Designing a helical minibinder for ATP synthase subunit delta

How can a small protein cover a greasy patch while also satisfying the charged and polar groups around it? That is the problem at this site on ATP synthase subunit delta from Dubosiella newyorkensis, where aromatic and aliphatic side chains lie among lysines, aspartates and glutamates. All structures and binding verdicts here are computed predictions about the interface, unsupported by any experiment.

Target sequence: MVNSMQPYASALFDIAKEDGKEKAYLEDLKELKMVWDENPDFVSALAHPKIDRNTKRQWIEAIFKKESDPTVLNFLKVLVDHSLGYRLDDVYRDYLSLYRKDQGIEEVSVESAQPLSDSQIESLMQLLEKKLKKKIELNITVDPSLIAGIRIKAKDRVIDNTIDTRLSSLKERINEK

Starting binder sequence: SGSEHLRRVIRRYRELLDAGGHTADEVIEELRRVWREAQMEDYEPFFEAFLRVADAQLRRRAQ

A model of the two together, with the target as the first chain:
Amino acid sequence: MVNSMQPYASALFDIAKEDGKEKAYLEDLKELKMVWDENPDFVSALAHPKIDRNTKRQWIEAIFKKESDPTVLNFLKVLVDHSLGYRLDDVYRDYLSLYRKDQGIEEVSVESAQPLSDSQIESLMQLLEKKLKKKIELNITVDPSLIAGIRIKAKDRVIDNTIDTRLSSLKERINEK
Amino acid sequence: SGSEHLRRVIRRYRELLDAGGHTADEVIEELRRVWREAQMEDYEPFFEAFLRVADAQLRRRAQ
């Protein structure tokens, strides 16, 4: 009955900061997520009531002991003990967000009516980094229900009008020749 | 029980990893042999799920 995995991600991130391993734990979580994504039957088995807790923990140990930091491995066992192994993707996402915040990287969501070209993405990143005076990571979603243009949101604010004006100016300059 | 047979497979996997010197094919074939002794059809999907993850890890290490 856990709707948010933020507390779990935050707890792991706090330990990572104390250990000086924020990036290493992030990379371990990324590898675990890749295994999870590639093996949905394994994930289902880890949640299955026919398999007892001790067996699930031994599975995790056997597969990941040589691959993962012991702390991340124990964290995964705790998730599985609570039947939250299927939420690993949410933990990764929340941990990544904490990591980016700690590194001074701003997460920016972009909704666009049409797919953006690589050139448009690069121009958008440069404009936003200059405006926000921070490194950014773009999360781009195509939303066909938008009639035209793009919608840009930083975590706690909307930047639609100012950014739209600058994007129009940039597009105009690109198309000048 | 079915969980006990799965644990036998897992234990054998760990033993082979610790000993070293085995190809991925040799490890997978040994795990299948151990599993066949159990003859637990209703747990077969769990065994196959474990085997697939183990096989992927073994082949990545061999590269």
């Amino acid at each position: 009955m856990v709707n948010s995995m933020q507390p779990y991600a935050s707890a792991l991130f706090d330990i990572a900061k104390e250990d000086g391993k924020e990036k290493a734990y992030l990379e371990d979580l990324k590898e675990l997520k890749m295994v999870w994504d590639e093996n949905p039957d394994f994930v289902s088995a880890l949640a299955h009531p026919k398999i007892d807790r001790n067996t699930k923990r031994q599975w995790i140990e056997a597969i990941f002991k040589k691959e993962s930091d012991p702390t991340v491995l124990n964290f995964l066992k705790v998730l599985v003990d609570h039947s939250l192994g299927y939420r690993l993707d949410d933990v990764y996402r929340d941990y990544l967000s904490l990591y980016r915040k700690d590194q001074g990287i701003e997460e920016v969501s972009v909704e666009s009516a049409q797919p953006l070209s690589d050139s448009q993405i690069e121009s958008l990143m440069q404009l936003l980094e200059k405006k926000l005076k921070k490194k950014i990571e773009l999360n781009i979603t195509v939303d066909p229900s938008l009639i035209a243009g793009i919608r840009i949101k930083a975590k706690d604010r909307v930047i639609d009008n100012t950014i739209d004006t600058r994007l129009s100016s940039l597009k105009e300059r690109i198309n000048e020749k | 029980s079915g969980s006990e047979h799965l644990r036998r497979v897992i234990r054998r996997y760990r033993e082979l990893l610790d000993a070293g010197g085995h190809t991925a094919d040799e490890v997978i074939e040994e795990l299948r042999r151990v599993w066949r002794e159990a003859q637990m059809e209703d747990y077969e999907p769990f065994f196959e799920a474990f085997l697939r993850v183990a096989d992927a890890q073994l082949r990545r290490r061999a590269q």

The 63-residue binder meets the site with helices 1 and 3. Each trial mutates the baseline, meaning the best design so far. Target residues are labelled as such, and all others belong to the binder.

1. What do F46→L and Q57→W do together? In helix 3, F46 nestles among target A45, H48, K50, I51 and W59, while Q57 rests on target I63. Prediction: The effect is strongly negative, and no reliable bound arrangement emerges. Losing a well-surrounded ring could be responsible, as could adding a bulky tryptophan.

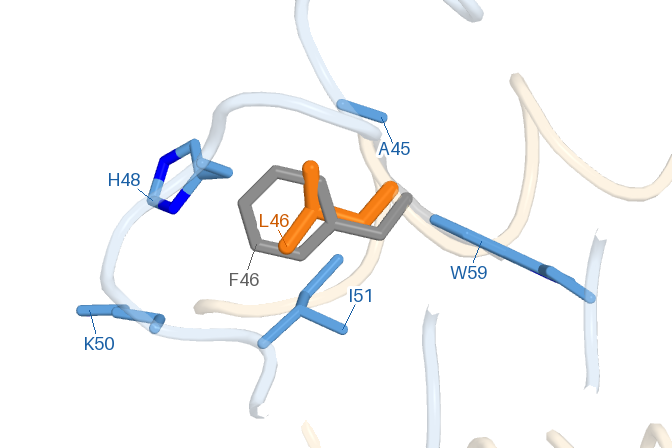
F46→L beside target A45, H48, K50, I51 and W59, with the old side chain gray, the new one orange and target residues blue. The close-ups each come from a single predicted structure, whose polar contacts are dashed; some don't hold up in repeat predictions, and the text doesn't count them.

2. How does S3→K fare? This helix 1 serine hydrogen-bonds to target D52 and the backbone of target K50. Prediction: The mutation is predicted to impair binding. Lysine only grazes those residues, and Y43 also loses its bond to the target K50 backbone. A long, flexible chain probably fits poorly where hydrogen bonds form at close range.

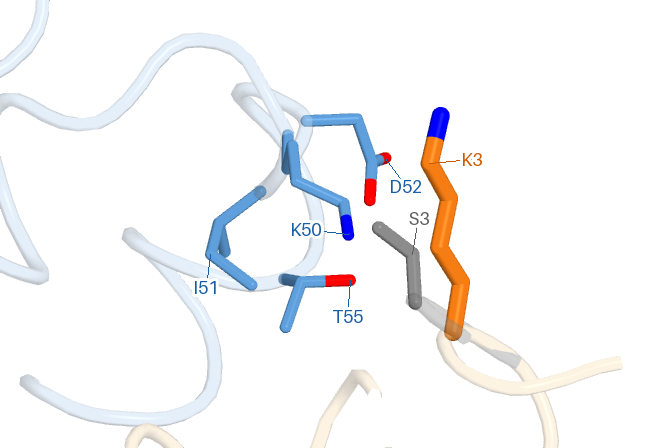
S3→K with target K50, I51, D52 and T55.

3. What follows from Y13→W with F50→I? Y13 in helix 1 lies against target A62, and F50 in helix 3 covers target W59 and I63. Prediction: The effect is negative. W13 adds contact with target I63, but I50 loses it, and F46 parts from target W59. Thinner central packing may outweigh the gain, though neither mutation is tested alone.

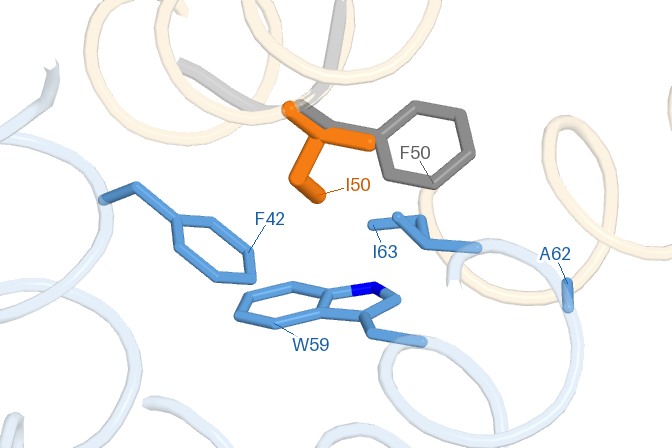
F50→I with target F42, W59, A62 and I63.

4. What happens with D42→T and R61→M? At opposite ends of helix 3, D42 forms a salt bridge with target K50, and R61 forms one with target E67. Prediction: The pair is predicted to impair binding severely, leaving no dependable model of the complex. Removing both charges may loosen the helix, but their separate shares are unknown.

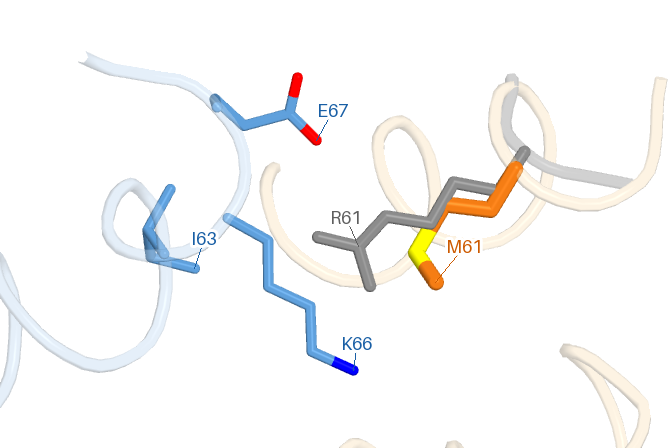
R61→M, overlaid on the baseline pose, with target I63, K66 and E67.

5. How do R52→Y and A54→L affect helix 3? R52 pairs with the carboxylate of target D41, while A54 scarcely reaches target I63. Prediction: A large negative effect results, and the binder cannot be placed with confidence. The missing charge pair is one plausible cause, and crowding by leucine is another.

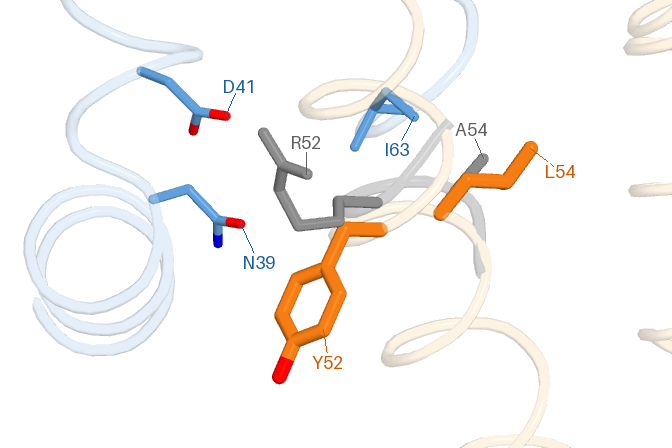
R52→Y and A54→L, overlaid on the baseline pose, with target N39, D41 and I63.

6. What about Y43→K with F50→W? Y43 in helix 3 leans on target K50 and hydrogen-bonds to its backbone, while F50 contacts target W59 and I63. Prediction: Together they are predicted to impair binding greatly, with no trustworthy pose. The new lysine might repel target K50, but this trial cannot separate that from the larger ring at position 50.

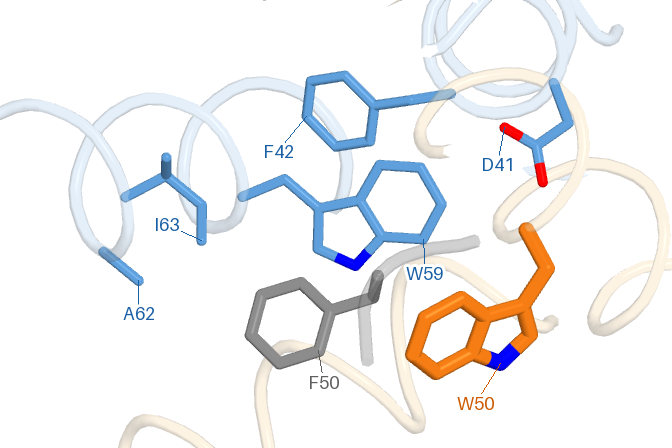
F50→W, overlaid on the baseline pose, with target D41, F42, W59, A62 and I63.

7. What does I10→Y do? I10 in helix 1 sits against target Q58 and W59. Prediction: The effect is negative. Tyrosine keeps both neighbours, yet L6 and F46 each lose contact with target W59. Its bulk seems to disturb the packing around that tryptophan.

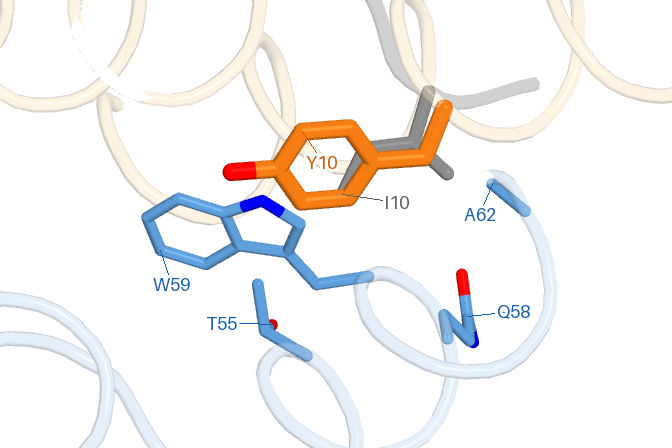
I10→Y with target T55, Q58, W59 and A62.

8. How does the interface respond to R7→Q? R7 in helix 1 makes a salt bridge with target D52, hydrogen-bonds to target T55 and lies along target T55 and Q58. Prediction: The mutation is predicted to improve binding and enters the baseline. Glutamine retains only the bond and packing with target T55, so the contacts do not explain the gain.

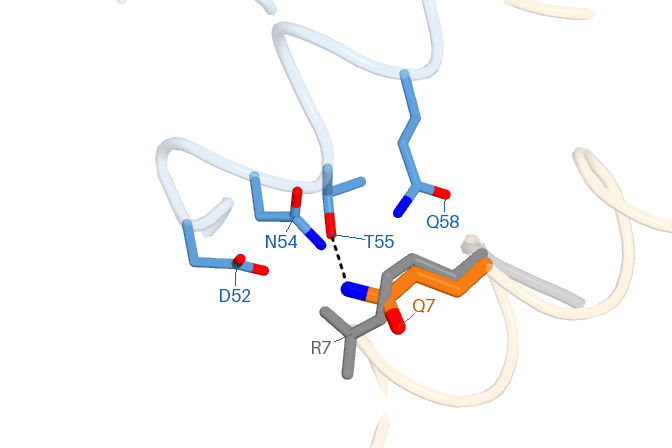
R7→Q with target D52, N54, T55 and Q58.

9. What comes of S3→N? In this baseline, S3 hydrogen-bonds only to target D52. Prediction: The effect is positive, and N3 is carried forward. It bonds to the backbones of target K50 and D52 and to target T55, while Q7, Y13 and Y43 gain packing. A short amide that both donates and accepts hydrogen bonds appears to match this loop better than serine or lysine.

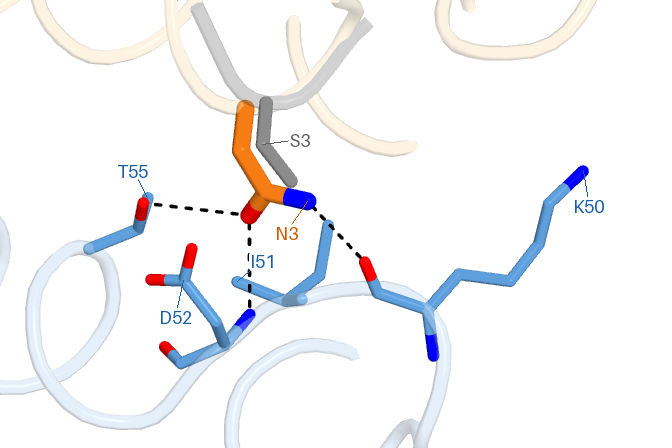
S3→N with target K50, I51, D52 and T55.

10. What do L6→P and R61→Q bring? L6 in helix 1 touches target T55 and W59, while R61 bonds to the target I63 backbone and pairs with target E67. Prediction: The effect is strongly negative. P6 merely brushes target T55, and N3 loses three hydrogen bonds, although Q61 still bonds to target E67. Proline may distort helix 1, and the lost charge could add to the cost.

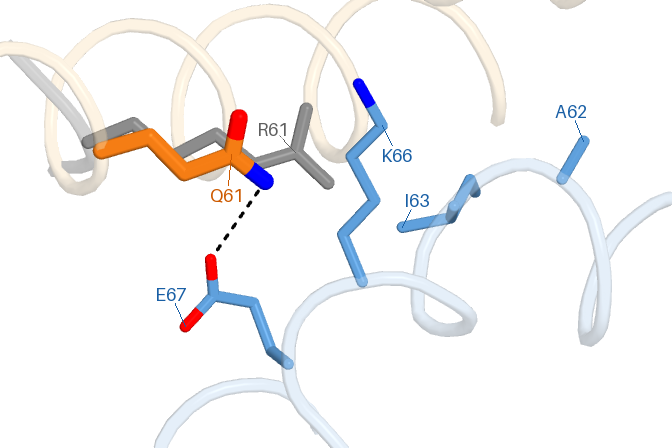
R61→Q with target A62, I63, K66 and E67.

11. How does R14→I with R61→E turn out? R14 in helix 1 rests on target A62, near the like charge of target K65, and R61 engages target I63 and E67. Prediction: This combination is predicted to impair binding sharply. The binder adopts a different pose, with I14 against target A45 and H48, and E61 just reaching target K50. Repulsion between E61 and target E67 could disfavor the original placement, though I14 may contribute.

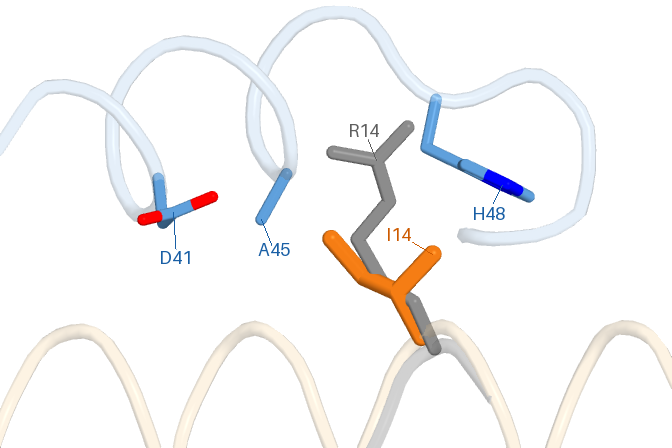
R14→I, with the old binder overlaid on the new pose, beside target D41, A45 and H48.

12. What is the effect of I10→A with Y13→L? I10 contacts target Q58 and W59, and Y13 now contacts target A62 and I63. Prediction: It is positive, and both mutations join the baseline. The smaller residues keep the same partners, while Q7 gains a bond to target N54 and Q57 reaches target F64. Less bulk may let the helices settle better, but the credit belongs to the pair.

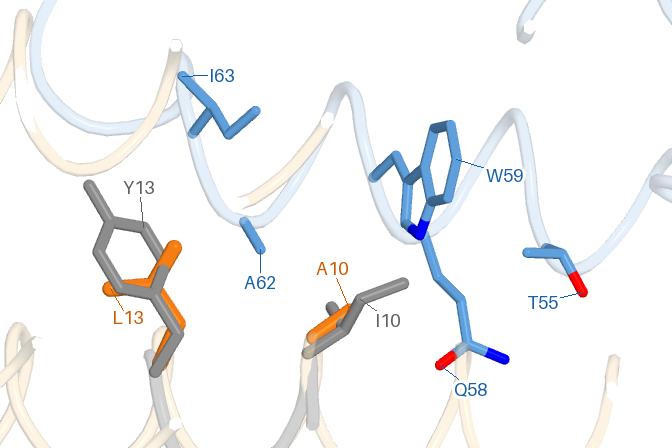
I10→A and Y13→L with target T55, Q58, W59, A62 and I63.

13. What does R52→L change? R52 hydrogen-bonds to target N39 and forms a salt bridge with target D41. Prediction: The mutation is predicted to impair binding greatly. Leucine makes only glancing contact with target N39 and can form neither interaction. This polar, acidic edge apparently needs the charge and hydrogen bonding that arginine supplies.

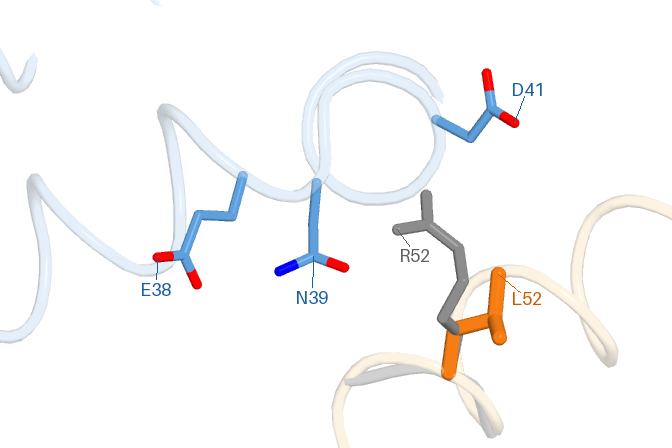
R52→L with target E38, N39 and D41.

14. How does F50→W behave alone? F50 still lies over target W59 and I63. Prediction: The effect is roughly neutral, so F50 stays. Tryptophan keeps both contacts, reaches target F42 and bonds to the target W59 backbone, all without clear benefit. That tolerance casts suspicion on Y43→K in trial 6, although the baseline differs.

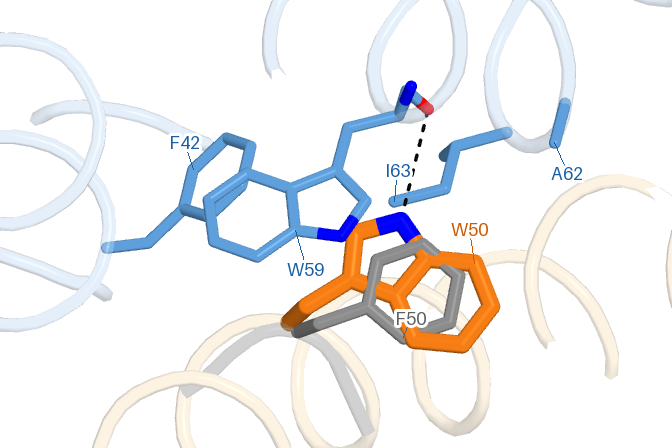
F50→W with target F42, W59, A62 and I63.

15. What results from Q7→R with D42→E? Q7 hydrogen-bonds to target D52, N54 and T55 and touches target Q58, while D42 now hardly meets target K50. Prediction: Binding is expected to stay about the same, and the baseline stands. R7 forms a salt bridge with target D52, and E42 with target K50. Exposed charge pairs may barely repay the cost of shedding water, or the two mutations may offset each other.

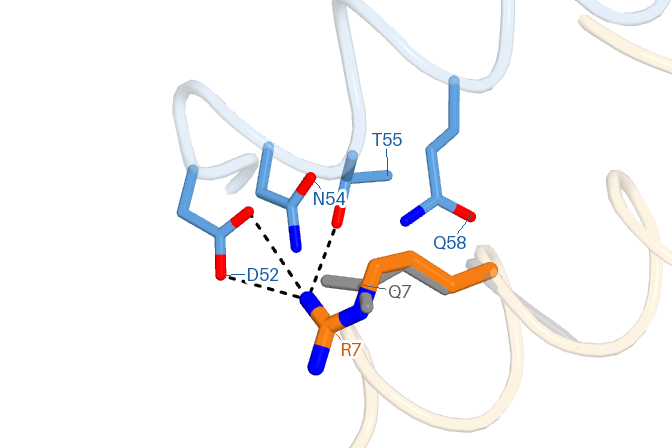
Q7→R with target D52, N54, T55 and Q58.

16. What if D18→L accompanies R52→L? D18 in helix 1 only skims target K66, whereas R52 bonds to target N39 and D41. Prediction: The effect is strongly negative, with no credible docked structure. Since R52→L is very costly alone, it probably explains much of this, and the role of D18→L stays unclear.

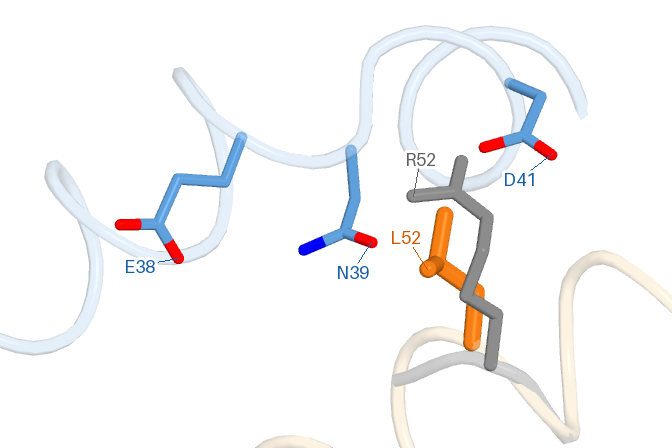
R52→L, overlaid on the baseline pose, with target E38, N39 and D41.

17. Does L17→E matter? L17 in helix 1 hydrogen-bonds through its backbone to target K66. Prediction: Modelled binding is essentially unchanged, and L17 remains. Glutamate lacks that bond and makes only marginal contact with target A62 and K66. This position at the rim probably contributes little.

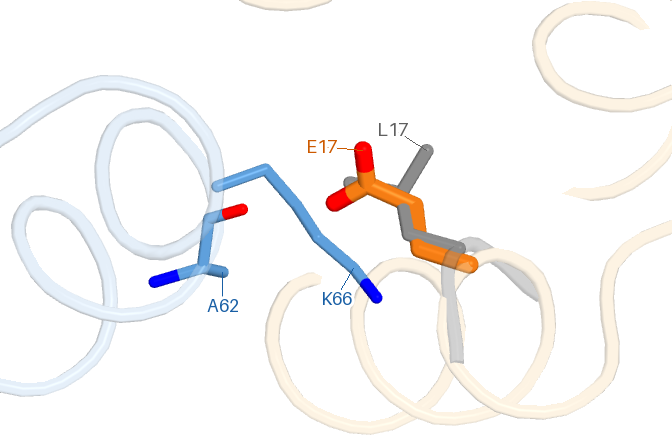
L17→E with target A62 and K66.

18. Where does F46→Y lead? F46 is surrounded by target A45, H48, K50, I51 and W59. Prediction: The effect is about neutral, so the baseline keeps F46. Tyrosine preserves all those contacts and adds a hydrogen bond to target H48. The shared aromatic ring likely does most of the work.

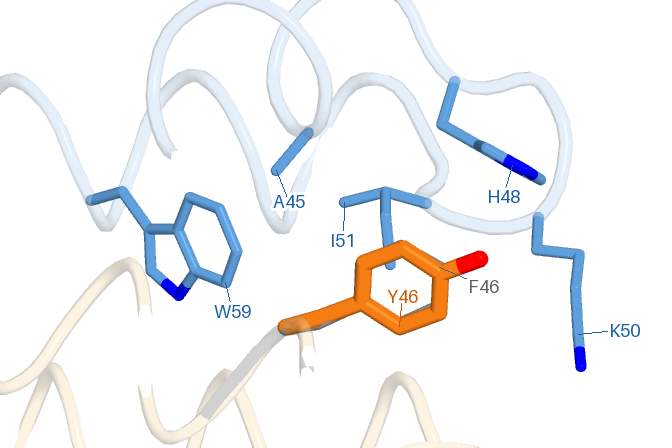
F46→Y with target A45, H48, K50, I51 and W59.

Which design ranks highest overall? It is the one from trial 12, carrying S3→N, R7→Q, I10→A and Y13→L. Its interface is modelled with confidence, and its predicted binding is far better than that of the starting design.

Final binder sequence: SGNEHLQRVARRLRELLDAGGHTADEVIEELRRVWREAQMEDYEPFFEAFLRVADAQLRRRAQ

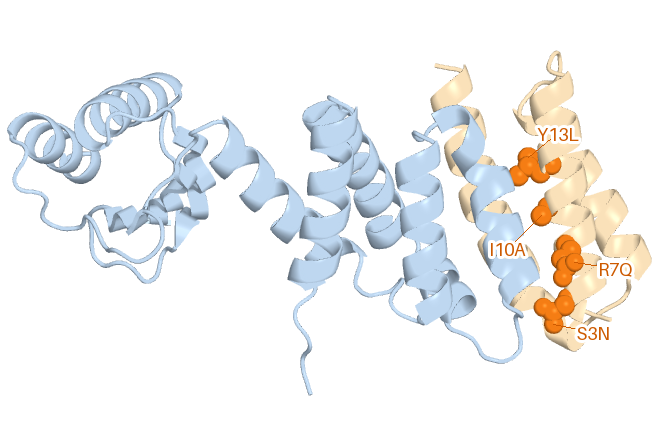
The whole final complex, with the target pale blue, the binder pale orange and side chains that differ from the start as orange spheres.

What does this target want from a binder? The predictions favor a nonpolar centre over target W59, I63 and their neighbours, formed by binder L6, A10, L13, F46, F50 and V53. Aromatic rings suit positions 46 and 50, where tyrosine and tryptophan, respectively, do about as well as phenylalanine. Smaller nonpolar side chains are favored at 10 and 13, at least as a pair.

Around that centre, the predictions favor asparagine at 3 for the target loop from K50 to D52, and arginine at 52 for target N39 and D41. Glutamine suits position 7, though its advantage over arginine may depend on context. Keeping R61 near target E67 looks prudent, since every variant replacing it fares far worse, albeit always alongside another mutation.

The clearest things to avoid are lysine at 3, a bulky ring at 10 and leucine at 52. Proline at 6, lysine at 43 and aliphatic replacements at 46 or 50 are also suspect, on the weaker evidence of paired mutations. An extra hydrogen bond or salt bridge does not by itself ensure better predicted binding.